User: The target is the hydrogenase maturation factor HypA.

Target sequence: MHEVSIAQSLIQILEDEMGQFENAHLKSVRVRVGELSGVVPDALLFAFEVCSKGTVADGAVLHIEEVSARGFCNVCKEEFQLEVPFLICPKCGTSDIEVLSGRELEIDNMDVENEE

Starting binder sequence: KVRMRISFSRGPGASSIEFTIEGDLSEAQVRRAFAQFRAAVRRRFDLDLDIDPLDRDSAELRDADGNRVEVRFSETPLATGKVYRFRLELFPRQ

Backbone model:
Amino acid sequence: MHEVSIAQSLIQILEDEMGQFENAHLKSVRVRVGELSGVVPDALLFAFEVCSKGTVADGAVLHIEEVSARGFCNVCKEEFQLEVPFLICPKCGTSDIEVLSGRELEIDNMDVENEE
Amino acid sequence: KVRMRISFSRGPGASSIEFTIEGDLSEAQVRRAFAQFRAAVRRRFDLDLDIDPLDRDSAELRDADGNRVEVRFSETPLATGKVYRFRLELFPRQ
């Protein structure tokens, strides 16, 4: 499943970043997920819960920030909100557009807590 | 208790990584936290930082591709301790 593979990759990144912090646990991670990423937020949340058990991410909260798909029309010279999944200008119908946002699939931040 | 936030950013003009550490750290602990930052920088940017955060508050470097890299170190007092920041920004060559 697409979201399971993403969750596994996310957890590997978290393990790499956490592997140098003795007596530390991950409290939370925030991930930016664009409307054009092909990722279903609820599916990623579920996959993360399942995949994180027994890892450094066990019990951590995954926060998903959904990022709107926005484009720029090269004909109208205007920025617009894309109607996902269509990559066309809603005003003139051209496909001559640039995607400004919406393809994100990235960690924004992670919060780690250390016991003294 | 020490709290740490690791933040990542990619943008059209720059990519960055930042460690924000809230706590009361000894000099040895600051150097250990910086070693962790150095490792994270190596993993993400393929760049070795050979600098001491206690000797300076900033540095400017170039990576192997000629991109400009800025590194900043800061401490900000709080009512209950300090916030330490290690930040690296990589600016793609145009």

Reply: All structures and binding effects here are inferred by computation rather than observed.

User: The binder's Gln36, on helix 1, lies against the target's Gln20 and Phe21 and hydrogen-bonds to the Gln20 backbone. Is Q36L likely to reinforce the interaction?

Reply: No, it is predicted to undermine it. Leucine keeps both neighbours but cannot form that hydrogen bond, which probably explains the loss. The binder's Arg3 also loses its salt bridge to the target's Glu113.

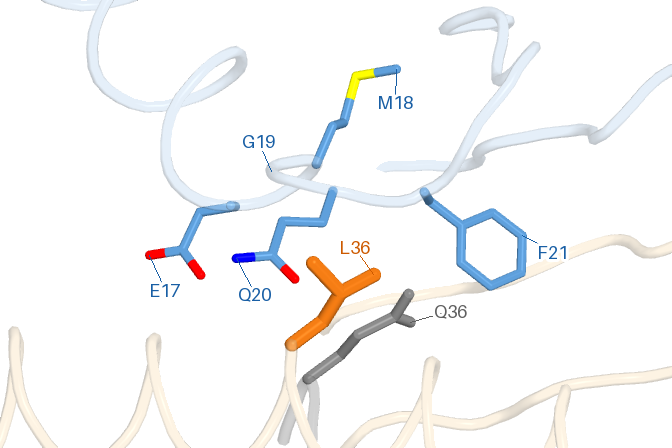
Q36L near the target's Gln20 and Phe21, with the old side chain gray, the new one orange and target residues blue. Only one of the repeated predictions is pictured each time, with dashes for its possible hydrogen bonds; some don't hold up in repeat predictions, and the text doesn't count them.

User: On the binder's strand 1, Val2 makes a backbone hydrogen bond with the target's Asn114, while Ile6 makes one with Met110 and touches Phe21 and Met110. Helical Arg38 has no lasting contact. Do V2T, I6L and R38K together reduce affinity?

Reply: No, predicted affinity increases, and this candidate becomes the parent sequence. The backbone bonds persist, Leu6 meets the target's Glu17 and Met110, and the binder's Phe19 now reaches Phe21. Leucine may let these side chains fit together better, but no single mutation can take the credit.

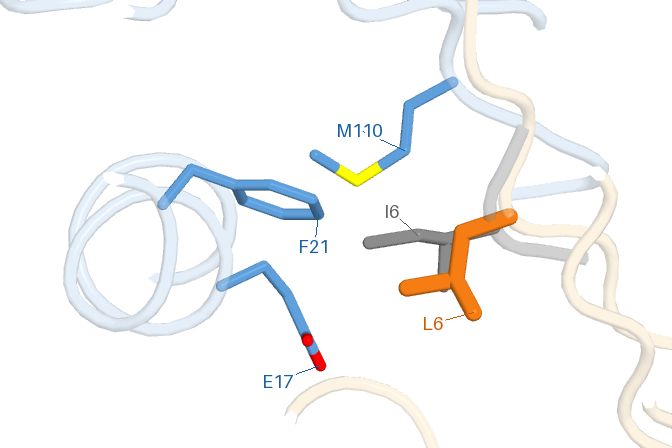
I6L beside the target's Glu17, Phe21 and Met110.

User: Along the same strand, Arg3 grazes the target's Val112 and Glu113, Leu6 touches Glu17 and Met110, and Arg10 brushes Glu106. Gain, loss or no change from R3Y, L6V and R10T?

Reply: A predicted loss. Tyr3 hydrogen-bonds to the target's Asp111, but Val6 no longer reaches Glu17, and the binder's Gln36 loses its hydrogen bond. A shorter side chain at 6 and reduced positive charge beside an acidic strand could both contribute.

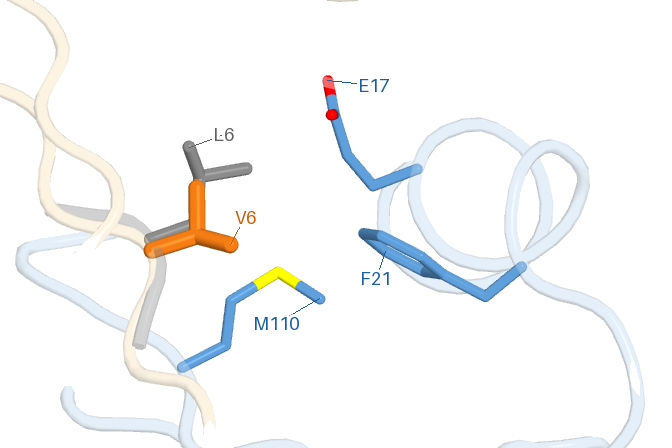
L6V with the target's Glu17, Phe21 and Met110.

User: Could you estimate whether L6M alone, replacing that leucine against the target's Glu17 and Met110, strengthens, weakens or preserves binding?

Reply: Preserves it, by this estimate, so the parent sequence stays. Methionine keeps the same partners, suggesting that either of these longer nonpolar side chains can fill the space.

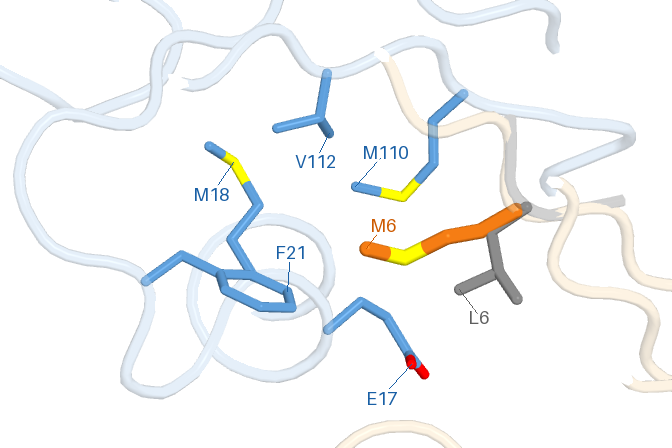
L6M among the target's Glu17, Phe21, Met110 and Val112.

User: The binder's Phe8, also on strand 1, rests against the target's Ile107 and pairs its backbone with Asp108. Is F8L likely to reinforce the interaction?

Reply: No, it is predicted to undermine it severely, and no reliable bound arrangement emerges. Leucine is also hydrophobic, so the size and flat shape of the phenyl ring probably matter.

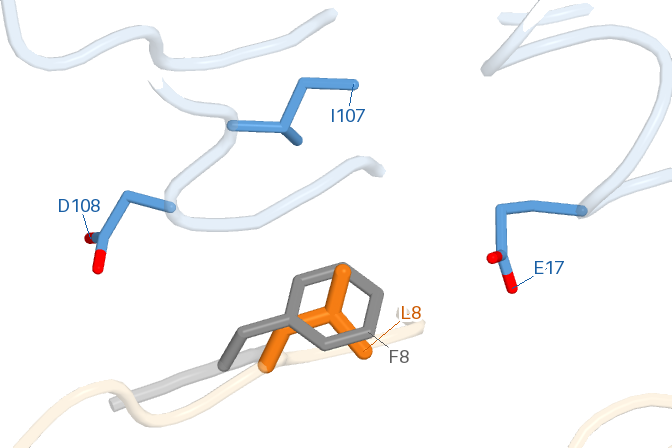
F8L near the target's Glu17, Ile107 and Asp108.

User: Ala39, on the binder's helix 1, touches the target's Gln20. Does A39N reduce affinity?

Reply: No, predicted affinity holds steady, and the mutation is not kept. Asparagine hydrogen-bonds to Gln20, but that may only repay the cost of displacing water from both amides.

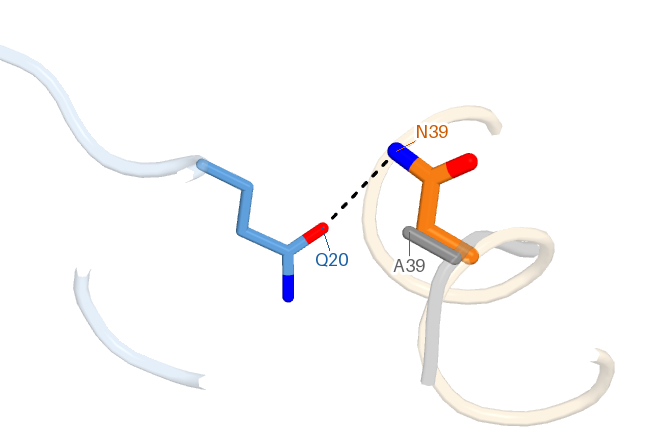
A39N beside the target's Gln20.

User: The binder's Arg10 skims the target's Glu106, and Phe19, on strand 2, touches Phe21. Helical Arg43 contacts Asp16, forms a salt bridge with Glu17 and hydrogen-bonds to Gln20. Gain, loss or no change from R10H, F19Y and R43N?

Reply: A loss, as modelled. Tyr19 still meets the target's Phe21, but His10 has no stable partner and Asn43 hardly reaches the target's helix. The missing salt bridge is a plausible cause, though the mutations are not separated.

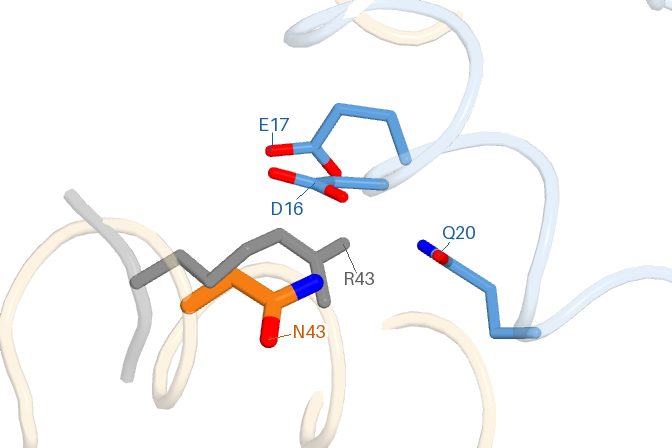
R43N facing the target's Asp16, Glu17 and Gln20.

User: Ala33, on the binder's helix 1, has no consistent target contact. What is your estimate for A33R: stronger, weaker or preserved binding?

Reply: Stronger, by this estimate, and the candidate becomes the parent sequence. Arg33 only brushes the target's Phe21 and Asn114, so direct contacts explain little. Added positive charge near the target's acidic C-terminal end may help.

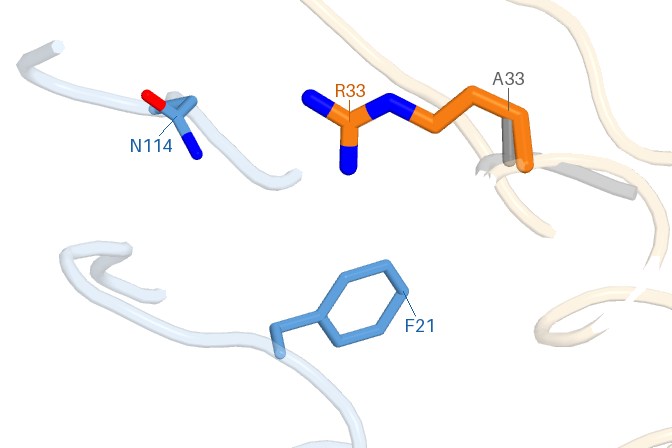
A33R near the target's Phe21 and Asn114.

User: The binder's Arg5, on strand 1, lies against the target's Asn109 and forms a salt bridge with Asp111. Is R5K likely to reinforce the interaction?

Reply: No, the prediction is a weaker interaction. Lysine keeps both contacts, so they do not explain the drop. Arginine's broad guanidinium group may simply engage the carboxylate better.

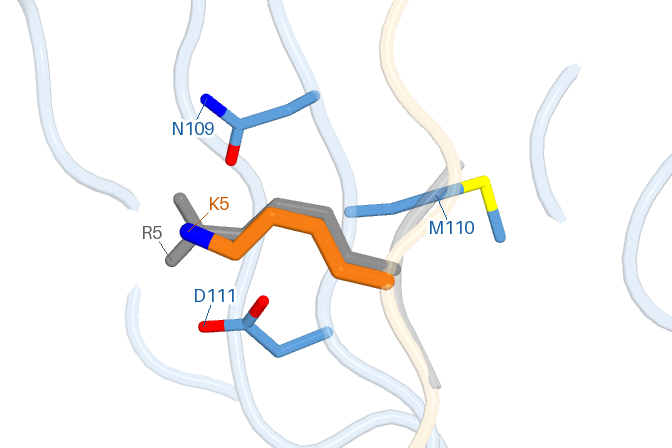
R5K alongside the target's Asn109, Met110 and Asp111.

User: The binder's Arg5 pairs with the target's Asp111, Phe19 and Gln36 touch Phe21, and Gln36 bonds to the Gln20 backbone. Do R5Q, F19Y and Q36N reduce affinity?

Reply: Yes, predicted affinity falls sharply, with no dependable model of the complex. Removing the charge at 5 and shortening the amide side chain at 36 may weaken the hold on the target's strand and helix at once.

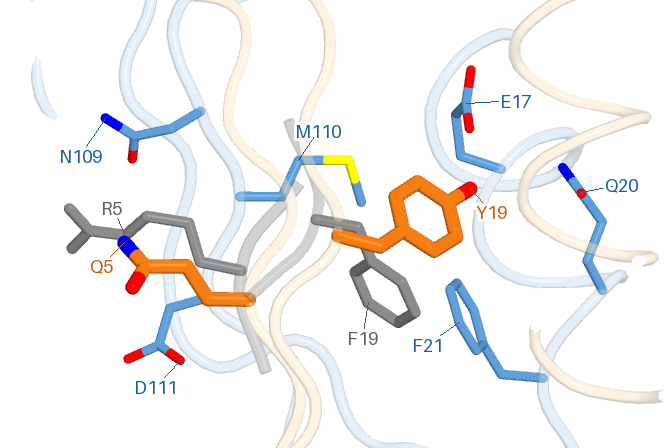
R5Q and F19Y with the target's Phe21, Asn109, Met110 and Asp111.

User: Gain, loss or no change from F8H, where the binder's phenyl ring meets the target's Ile107?

Reply: A large predicted loss. His8 keeps the backbone bond to the target's Asp108 but loses the Ile107 contact. Together with the leucine result, this suggests the site needs a ring that is both large and nonpolar.

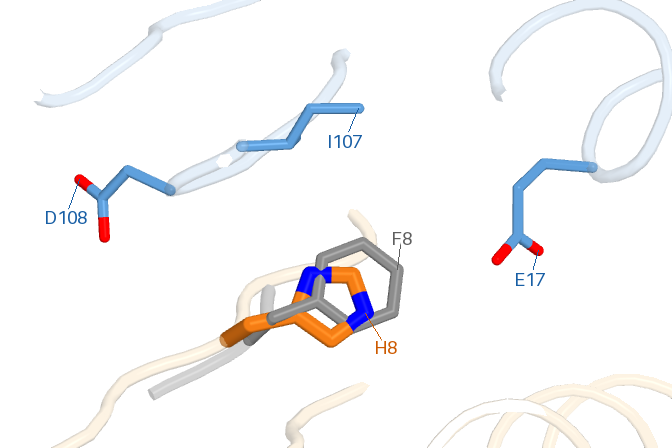
F8H near the target's Glu17, Ile107 and Asp108.

User: The binder's N-terminal Lys1 grazes the target's Asn114 to Glu116, Phe8 touches Ile107, and Ala39 now just brushes Gln20. Would you estimate that K1Y, F8H and A39H strengthen, weaken or preserve binding?

Reply: They weaken it greatly, by this estimate. Tyr1 settles against the target's Glu113 and Glu115, and His39 against Gln20, but His8 again misses Ile107. F8H alone is enough for a large drop, and the added contacts apparently cannot rescue it.

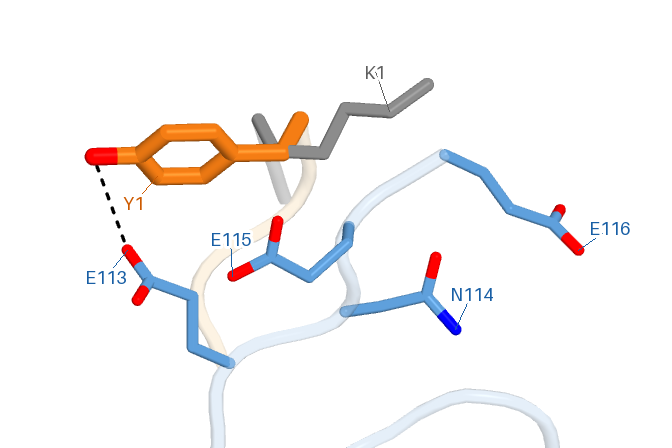
K1Y beside the target's Glu113, Asn114, Glu115 and Glu116.

User: Is Q36D likely to reinforce the interaction, given that the binder's Gln36 touches the target's Phe21 and bonds to the Gln20 backbone?

Reply: No, it is predicted to undermine it. Aspartate still touches Phe21, but the hydrogen bond disappears. Like leucine, it has no side-chain donor to offer a backbone carbonyl, which is probably the shared problem.

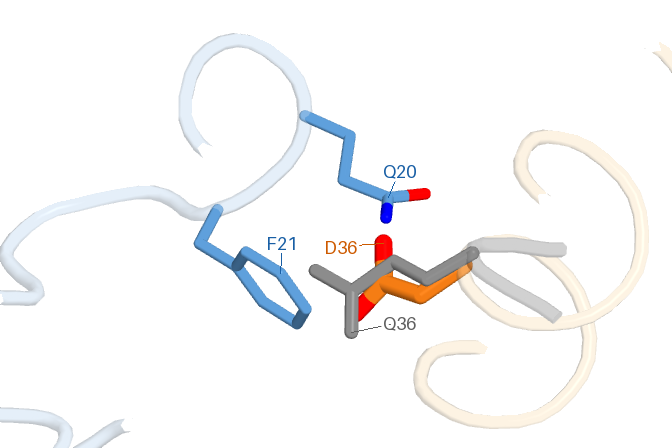
Q36D next to the target's Gln20 and Phe21.

User: The binder's Lys1 skims the target's tail, Arg5 contacts Asn109 and Asp111, and Ser7 lightly touches Asp108 and Asn109. Do K1S, R5Y and S7A reduce affinity?

Reply: Yes, computed affinity drops steeply. Ser1 meets the target's Glu115, and Ala7 changes little. Tyr5 lies against Asp111 without a salt bridge, although the binder's Arg3 forms one instead. Losing Arg5 is a likely contributor, given the R5K result, but Lys1's charge goes too.

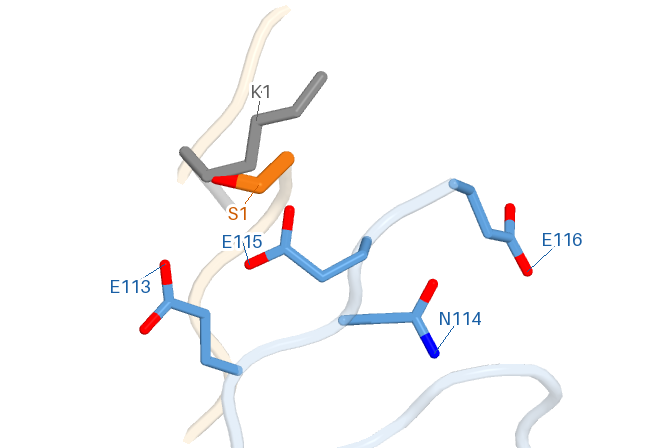
K1S beside the target's Glu113, Asn114, Glu115 and Glu116.

User: Met4, on the binder's strand 1, nestles against the target's Phe21 and Val112 and pairs with the Val112 backbone. Phe8 touches Ile107, and Arg43 meets Asp16 and Glu17. Gain, loss or no change from M4R, F8L and R43D?

Reply: A large predicted loss, with no trustworthy binding arrangement. F8L does that alone, so the others cannot be judged, although a charge in a hydrophobic patch and an aspartate facing acidic residues both look unfavorable.

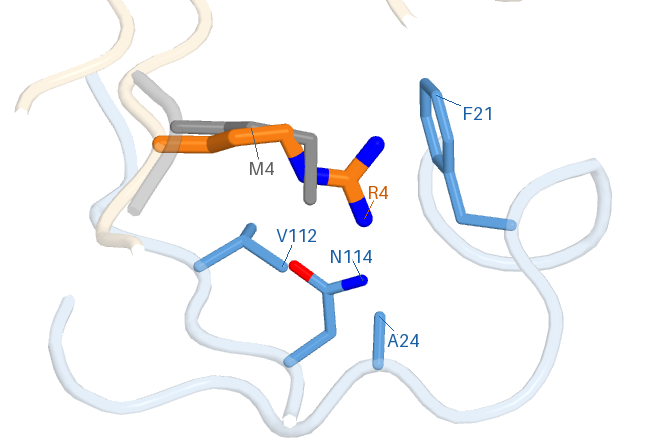
M4R among the target's Phe21, Ala24, Val112 and Asn114.

User: The binder's Phe19 leans on the target's Phe21. By your estimate, does F19R strengthen, weaken or preserve binding?

Reply: It is predicted to weaken it drastically, leaving no credible bound model. Arginine probably disrupts the nonpolar cluster around Phe21, and might disturb the binder's own fold. Positive charge evidently does not suit every position.

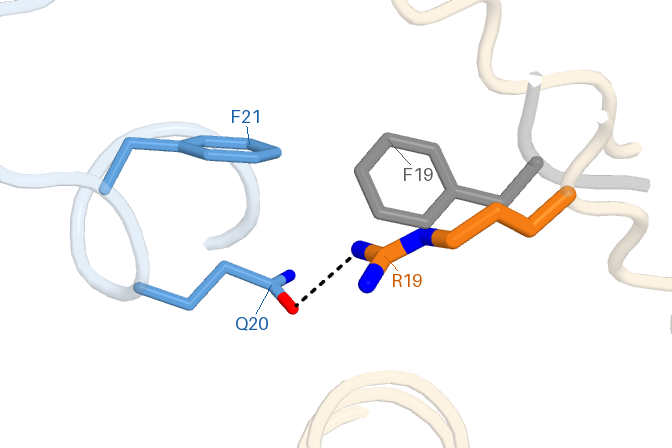
F19R near the target's Gln20 and Phe21.

User: The binder's Gln36 contacts the target's Gln20 and Phe21, Arg43 contacts Asp16 and Glu17, and Leu54, in a loop, has no regular partner. Are Q36E, R43A and L54F likely to reinforce the interaction?

Reply: No, they are predicted to undermine it. Glu36 keeps the Phe21 contact without the hydrogen bond, and neither Ala43 nor Phe54 holds on to the target. Losing both the donor and the salt bridge probably loosens the binder's helix from the target.

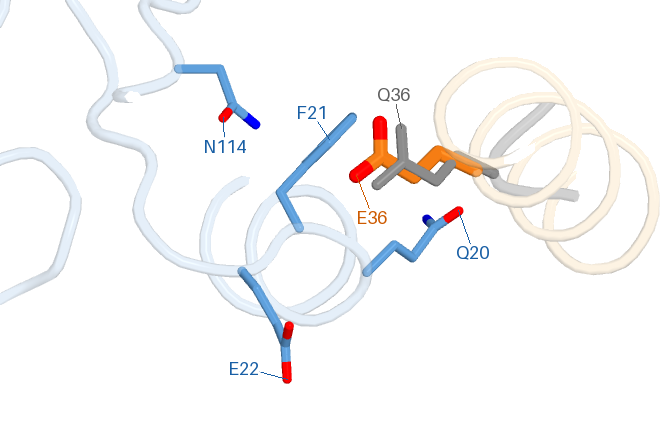
Q36E near the target's Gln20, Phe21, Glu22 and Asn114.

User: Which design comes out best?

Reply: The one carrying V2T, I6L, A33R and R38K, which has a confidently modelled interface and is predicted to bind far better than the starting design.

Final binder sequence: KTRMRLSFSRGPGASSIEFTIEGDLSEAQVRRRFAQFKAAVRRRFDLDLDIDPLDRDSAELRDADGNRVEVRFSETPLATGKVYRFRLELFPRQ

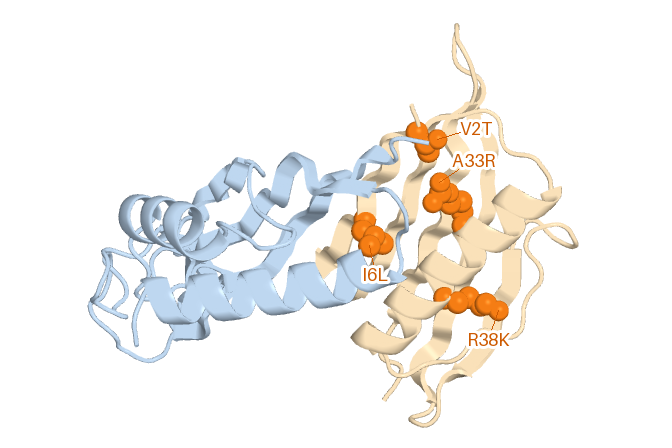
The final complex, with the target pale blue, the binder pale orange and the side chains that differ from the start as orange spheres.

User: What does this target want from a binder?

Reply: The predictions favor a strand whose backbone at positions 2, 4, 6 and 8 pairs with the target's Asn114, Val112, Met110 and Asp108. Its side chains work best with phenylalanine at 8 against Ile107, leucine or methionine at 6 against Met110, and arginine at 5 against Asp111. The binder's Met4 and Phe19 supply nonpolar cover for the target's Phe21.

On the binder's helix, the predictions favor glutamine at 36 for the target's Gln20 backbone, arginine at 33 near the interface edge and, on less direct evidence, arginine at 43 for Glu17. They argue against a smaller or more polar residue at 8, arginine at 19, replacing Arg5 even with lysine, and a side chain at 36 that cannot donate a hydrogen bond.